Scientist: The target is a DUF4936 family protein from an unclassified Aquabacterium: MTTADAAPAKALFIYYKVDPAHAQAFENAVRQMQTALRQSHENLTARLWVRAEAKASAQTWMETYEHPDGVSVLLATLIELAAQDLPAGQIGDRHAEMFSNID

The starting nanobody, numbered sequentially along its chain, is: QVQLVESGGGLVQAGGSLRLSCAASGFTVSTYTTAWFRRAPGKEREFVAAIRRKDGSTYYTDSVKGRFTISRDHAKNTVSLQMNSLRPEDTAVYYCARLDFFYIGGIPHLYLYWGQGTRVTVSA

This is the structural model for those sequences.
């Protein structure tokens, strides 16, 4: 038995290709950014994922951001502004998408 | 002491222009990514424009592209927002913000440091 649903909290999903020559330095920078975001935003979950691929090719990475109250437009904007100062590592476009939890 | 002070707001007719200025003190404006946000009555702050510290590249929300221009002046240590072809929906308090990355006890923090805002009213 369920009541009428409230709008689900939105999560932010960001993916891009990574140049293997810069991957370690770039990973370190992304993890520092995510740590900083968690310190400034209580209860924020920030994670970094890689799609399984052959090691010799450029990898696809995904950043995920979740919060119990949803990721606000302001927080999503802050993340995208911070990402513009990341060191070299990304190849091509940075794709950012908001998803609602199906539950 | 770090400060951001906005100025240049006012009342203007639709189709008119205003130039907002953000005077920075306590830091060099080009060493930080700086942005303009706005808040209309009863709404959340929304992104307007940014200028990137790294290479000075600029970014705009879609509703202001082609009408607004963000720029910085190293000699005056300011960031400006030239607003042309103003519309009533541009009415808001405009805030300058600096993207801050800093450490407290070795732990990094990331947030926007805000100025006090300047009011822009665009009459029909």
């Amino acid at each position: 038995m369920t009541t009428a649903d409230a709008a689900p909290a939105k999560a932010l999903f960001i993916y891009y290709k990574v140049d293997p020559a810069h991957a370690q330095a770039f990973e370190n920078a992304v993890r520092q950014m995510q740590t900083a975001l968690r310190q400034s935003h209580e209860n924020l979950t920030a994670r970094l994922w890689v799609r399984a691929e052959a090691k010799a090719s450029a990898q696809t990475w995904m950043e995920t951001y979740e919060h119990p109250d949803g990721v606000s437009v302001l927080l999503a904007t802050l993340i995208e502004l911070a990402a513009q100062d990341l060191p070299a590592g990304q190849i091509g476009d940075r794709h950012a998408e908001m998803f609602s939890n199906i539950d | 002491q770090v400060q951001l002070v906005e100025s240049g707001g006012g009342l203007v007719q639709a189709g008119g222009s205003l130039r907002l200025s953000c005077a920075a003190s306590g830091f060099t404006v080009s060493t930080y990514t700086t942005a303009w946000f706005r808040r209309a009555p009863g709404k959340e702050r929304e992104f307007v424009a940014a200028i990137r510290r790294k290479d000075g590249s600029t970014y705009y929300t879609d509703s202001v592209k082609g009408r607004f221009t963000i720029s910085r002046d190293h000699a005056k240590n300011t960031v400006s927002l030239q607003m042309n072809s103003l519309r009533p929906e541009d009415t808001a308090v405009y805030y300058c913000a600096r993207l801050d990355f800093f450490y407290i006890g070795g732990i990094p923090h990331l947030y926007l440091y805000w100025g006090q805002g300047t009011r822009v009213t665009v009459s029909a």

All structures and binding outcomes here are computed predictions, and none comes from an assay.

What does R53Y+P108H+L110M do in the first trial?

Colleague: It is predicted to impair binding severely. In the starting binder, Arg53 in CDR2 forms a salt bridge with target Asp85, which tyrosine cannot replace. In CDR3, Pro108 rests against target Thr35 and Ala36, and Leu110 against target Ala36, Leu37 and Ala82. The variant has no reliable placement, so its contacts are unknown. The starting design remains the template, the best so far, on which each trial builds.

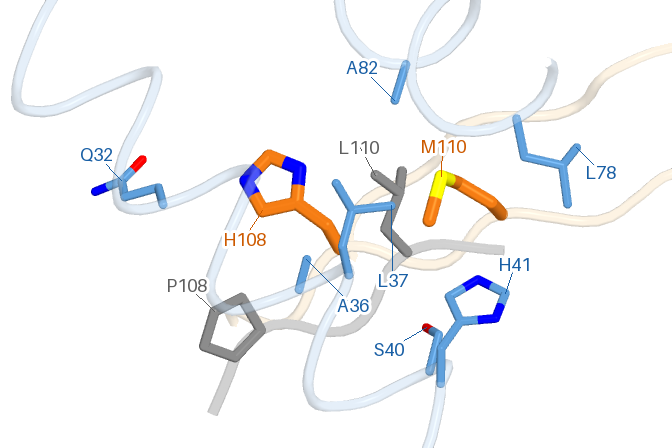
L110M and P108H near target Ala36, Leu37 and Ala82, with old side chains gray, new ones orange and target residues blue. Throughout, dashed lines are the polar contacts of just the one model drawn; the description keeps to bonds found in a majority of the models.

Scientist: What about Y59N+Y103W+L112G?

Colleague: The predicted effect is strongly negative. The template's Tyr59 touches target Gln84, its Tyr103 hydrogen-bonds to target Gln32, and its Leu112 meets target Leu78. The new pose is uncertain, but losing a hydroxyl at 103 or a hydrophobic side chain at 112 could matter.

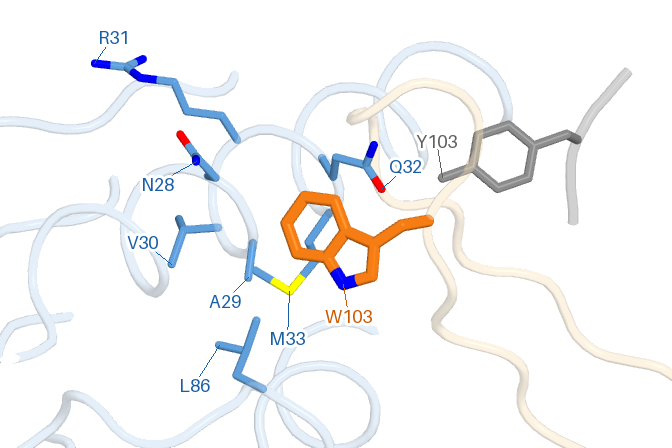
Y103W, overlaid on the template's pose, near target Gln32 and Met33.

Scientist: And Y59Q+L99E?

Colleague: That is predicted to be very damaging, with no dependable docking. Binder Leu99 in CDR3 lies against target Leu81 and Ala82, so glutamate would probably bury a charge. Removing the Tyr59 ring from beside target Gln84 may also contribute.

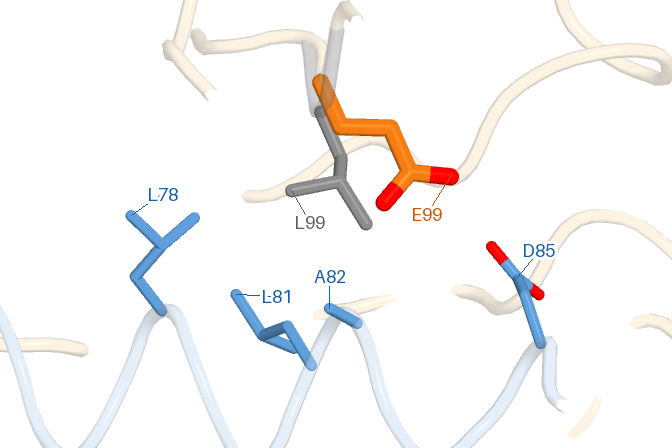
L99E, overlaid on the template's pose, near target Leu81 and Ala82.

Scientist: How does R52S+L112D fare?

Colleague: It is predicted to impair binding greatly, and the complex is unresolved. Binder Arg52 hydrogen-bonds to the backbone of target Gln84, probably beyond serine's reach. Aspartate at 112 would put a charge beside the target's hydrophobic Leu78.

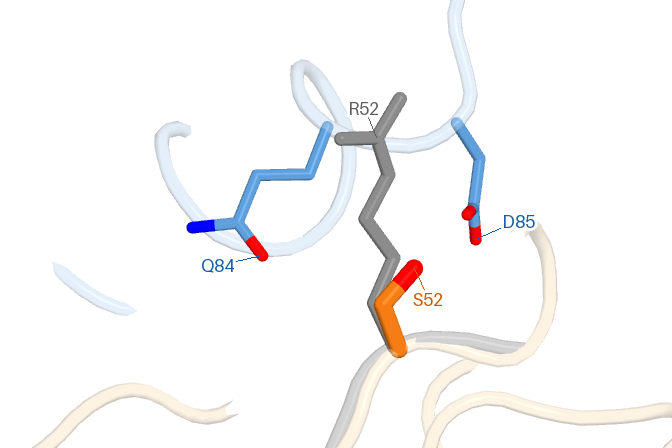
R52S, overlaid on the template's pose, near target Gln84 and Asp85.

Scientist: What happens with R52H+Y103T+L110T?

Colleague: The predicted effect is sharply negative, without a trustworthy pose. Shorter residues at 52 and 103 may miss target Gln84 and Gln32, while threonine at 110 offers less nonpolar surface to target Leu37.

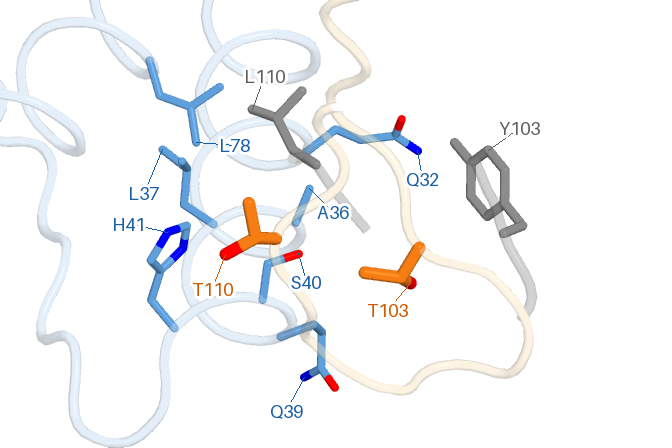
L110T and Y103T, overlaid on the template's pose, near target Gln32 and Leu37.

Scientist: And K54H+L99Y?

Colleague: The pair is predicted to be highly damaging, leaving the binder's position unclear. Binder Lys54 only grazes target Asp85, Leu86 and Pro87. Crowding of target Leu81 by the new tyrosine seems the likelier cause, though neither mutation is isolated.

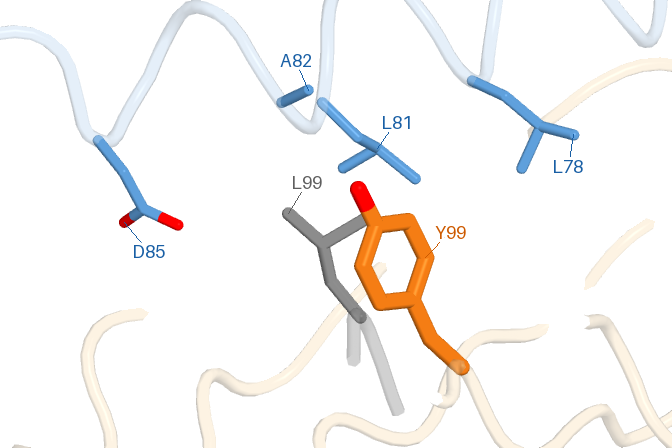
L99Y near target Leu78, Leu81 and Ala82.

Scientist: What does R52Y+R53M do?

Colleague: It is predicted to impair binding heavily. No convincing arrangement emerges, but CDR2 gives up both arginines, including the salt-bridge partner of target Asp85. That acidic spot plausibly favors positive charge.

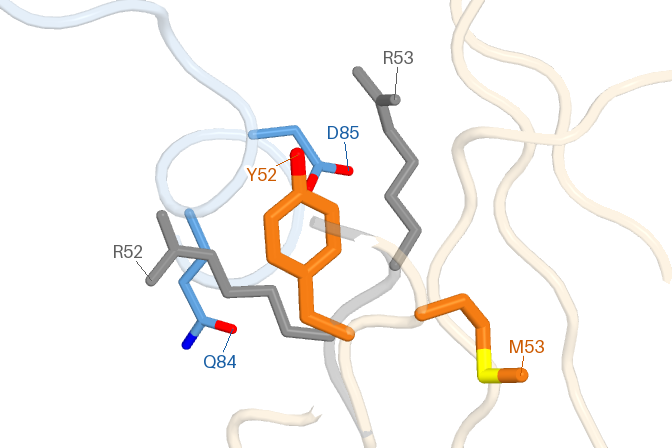
R52Y and R53M, overlaid on the template's pose, near target Gln84 and Asp85.

Scientist: How about H109Y?

Colleague: It is predicted to improve binding, and the variant becomes the template. Both histidine and tyrosine at this CDR3 position lean on target Gln39. The larger ring may cover it better, although no new partner explains the gain.

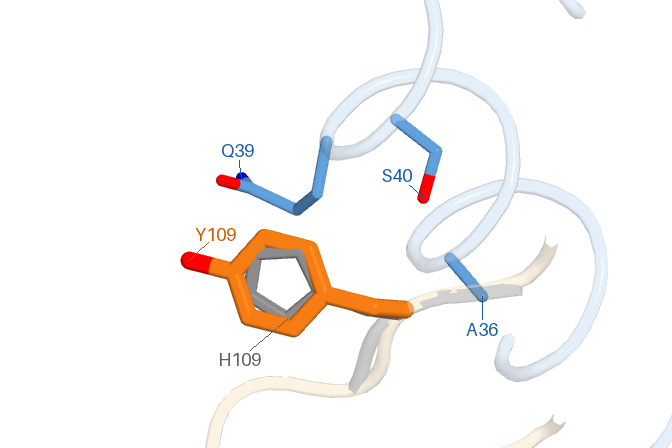
H109Y near target Ala36, Gln39 and Ser40.

Scientist: And I107L+P108I+L110Y?

Colleague: The predicted effect is strongly negative, with no reliable binding mode. This CDR3 stretch follows a target helix, with binder Ile107 against target Gln39 and binder Pro108 against target Thr35 and Ala36. Losing proline may loosen the loop, and tyrosine may overfill leucine's space.

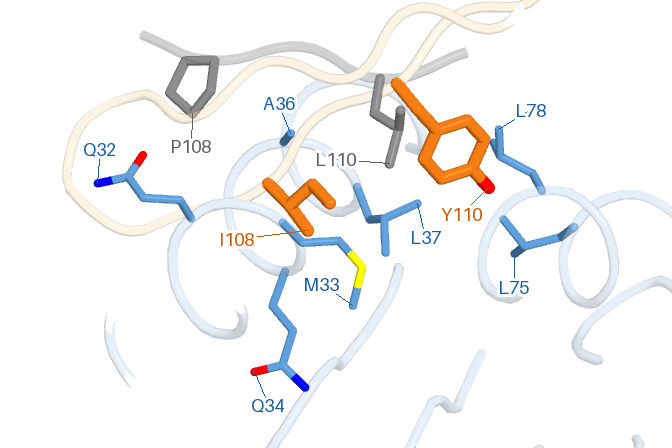
L110Y and P108I, overlaid on the template's pose, near target Ala36, Leu37 and Leu78.

Scientist: What comes of F101Y+Y111N?

Colleague: It is predicted to be advantageous, and both mutations enter the template. Binder Tyr101 keeps phenylalanine's contact with target Ala36 and adds a hydrogen bond to the backbone of target Met33, presumably through its hydroxyl. Position 111 only brushes the target before and after.

Elsewhere, binder Tyr103 regains its hydrogen bond to target Gln32, and the backbone of binder Leu110 adds hydrogen bonds to target Ala36 and His41. Binder Arg52 stops packing against target Gln84. Tyr101 is a tempting explanation, but the credit belongs to the pair.

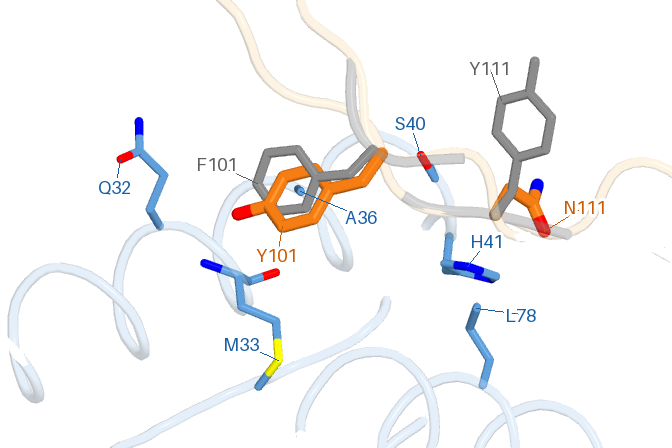
F101Y and Y111N near target Met33, Ala36, Ser40 and His41.

Scientist: What about L110Y alone?

Colleague: It is predicted to be very damaging. Tyrosine reaches target Met33 but loses leucine's contact with target Leu78 and the backbone hydrogen bond to target His41. Binder Tyr101 also switches its hydrogen bond from target Met33 to Gln32. The ring seems too bulky for this hydrophobic site between helices.

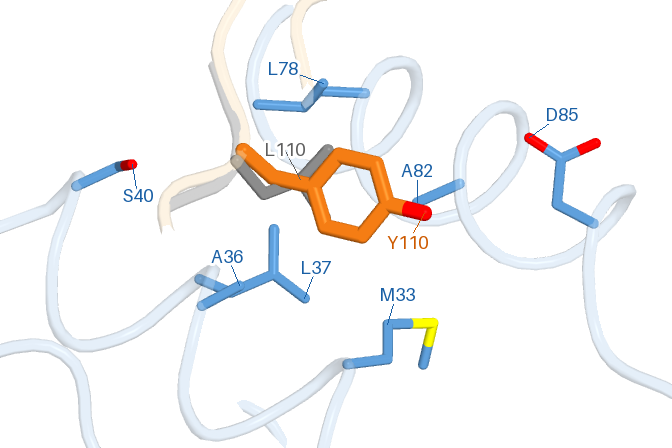
L110Y near target Met33, Leu37, Leu78 and Ala82.

Scientist: And A35W+R53G+P108F?

Colleague: It is predicted to impair binding severely, and the pose is unsettled. Binder Ala35 in CDR1 just skims target Leu81, perhaps without room for tryptophan. Glycine forfeits a salt bridge to target Asp85, and phenylalanine may crowd target Thr35 and Ala36.

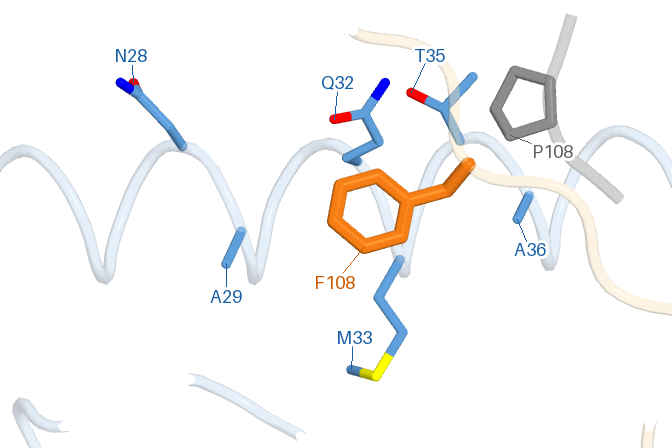
P108F, overlaid on the template's pose, near target Gln32, Thr35 and Ala36.

Scientist: How does T31S+S57A compare?

Colleague: It is predicted to be tolerated, with binding about the same, so the template stays. Neither position holds a lasting target contact in either form. Binder Arg52 trades a salt bridge with target Asp85 for packing against target Gln84.

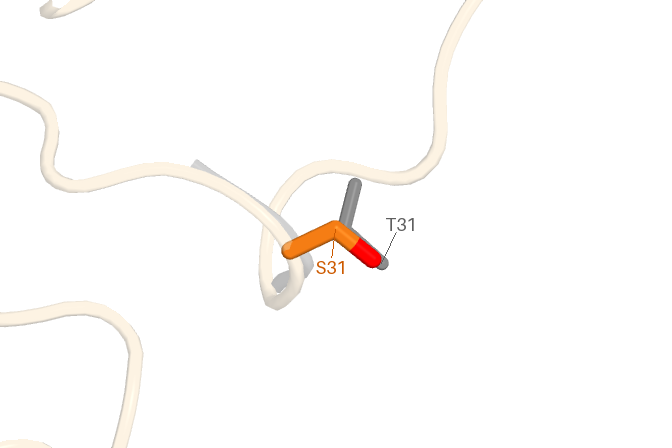
T31S, with no target residue close enough to draw.

Scientist: What about T34I+D100N+F102Y?

Colleague: The predicted effect is positive, and all three join the template. Position 34 in CDR1 and positions 100 and 102 in CDR3 make no consistent target contact before or after, and binder Leu110 loses its backbone hydrogen bond to target His41. The contacts do not explain this gain.

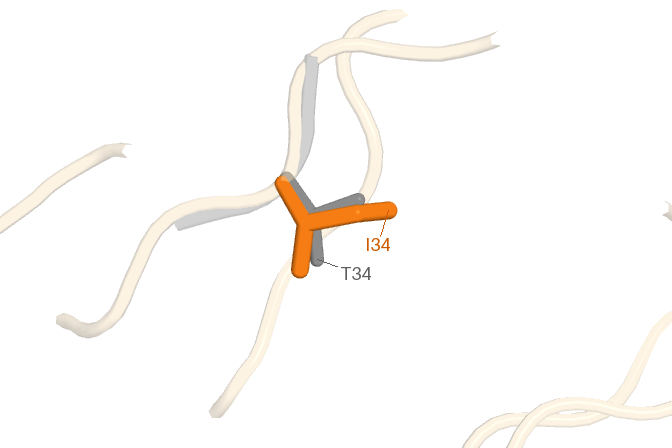
T34I, with no target residue near enough to show.

Scientist: And P108L+Y109M?

Colleague: That is predicted to impair binding. Binder Leu108 swaps packing against target Thr35 for Gln32 and adds a backbone hydrogen bond to target Gln39. Binder Met109 touches target Ser40 as well as Gln39. However, binder Phe47 loses target Leu81, and binder Leu110 loses its backbone hydrogen bond with target Ala36. Proline's rigidity may help align the loop, though the lost aromatic ring could also matter.

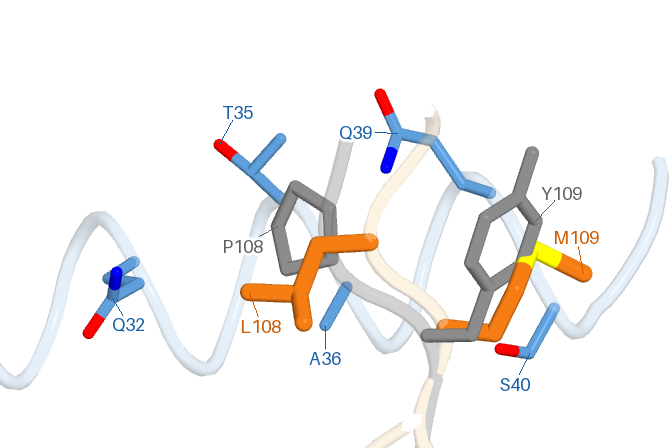
P108L and Y109M near target Gln32, Thr35, Gln39 and Ser40.

Scientist: What does Y109S do?

Colleague: Its predicted effect is negative. Serine hydrogen-bonds to target Ser40 but gives up tyrosine's packing against target Gln39, suggesting that a broad ring is worth more here than a small polar contact.

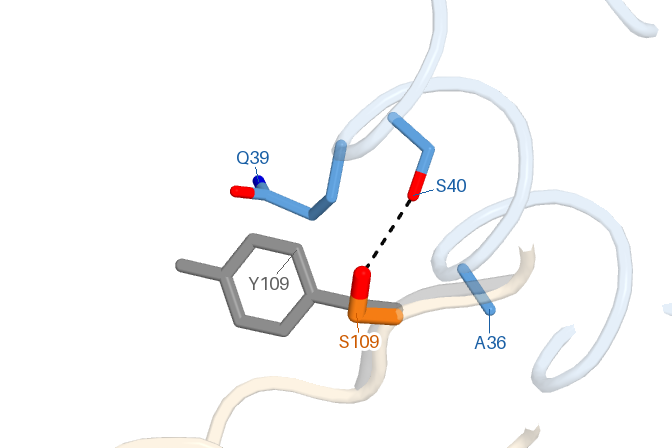
Y109S near target Gln39 and Ser40.

Scientist: How about L99I+Y109L+N111V?

Colleague: It is predicted to be highly damaging, with no credible placement. Isoleucine branches nearer the backbone than leucine and may fit poorly against target Leu78 and Leu81. The ring beside target Gln39 also disappears and peripheral position 111 turns nonpolar, so the cause stays open.

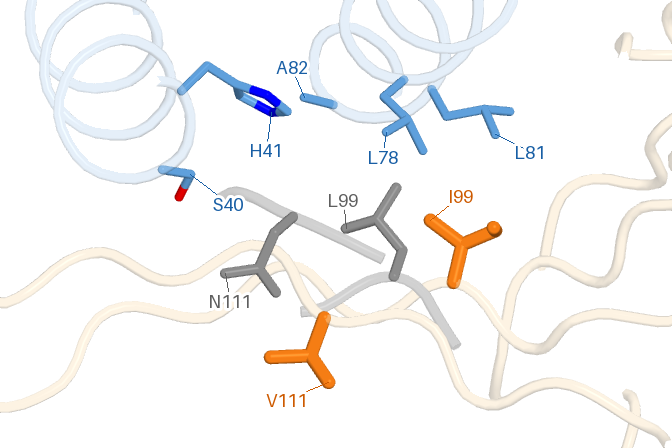
L99I and N111V near target Ser40, Leu78 and Leu81.

Scientist: Which design is best overall?

Colleague: The template carrying T34I+D100N+F101Y+F102Y+H109Y+Y111N, which is predicted to improve binding greatly over the start and has a confidently modelled interface: QVQLVESGGGLVQAGGSLRLSCAASGFTVSTYTIAWFRRAPGKEREFVAAIRRKDGSTYYTDSVKGRFTISRDHAKNTVSLQMNSLRPEDTAVYYCARLNYYYIGGIPYLNLYWGQGTRVTVSA

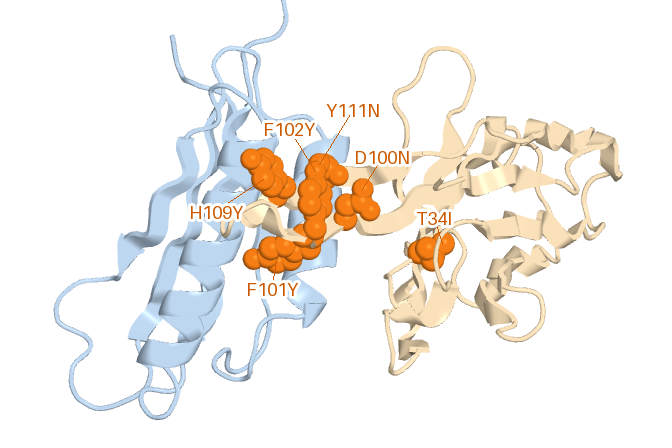
The final complex, with the target pale blue, the binder pale orange and side chains that differ from the start as orange spheres.

Scientist: What does this target want from a binder?

Colleague: The predictions favor leucines at binder positions 99, 110 and 112, covering target Ala36, Leu37, Leu78, Leu81 and Ala82. The evidence is clearest for Leu110. The binder's framework Phe37, Phe47 and Trp114, never varied, extend this surface over target Leu74 and Thr77.

Around that core, they favor arginines at 52 and 53 facing target Asp85, and proline at 108 against target Thr35 and Ala36. Tyrosines suit positions 59, 101, 103 and 109, meeting target Gln84, Met33, Gln32 and Gln39 respectively.

They disfavor tyrosine's bulk at 110 and a small serine at 109. Less certainly, because those mutations come in combinations, they argue against charge at 99 or 112, reshaping Leu99, and replacing Pro108 or the CDR2 arginines.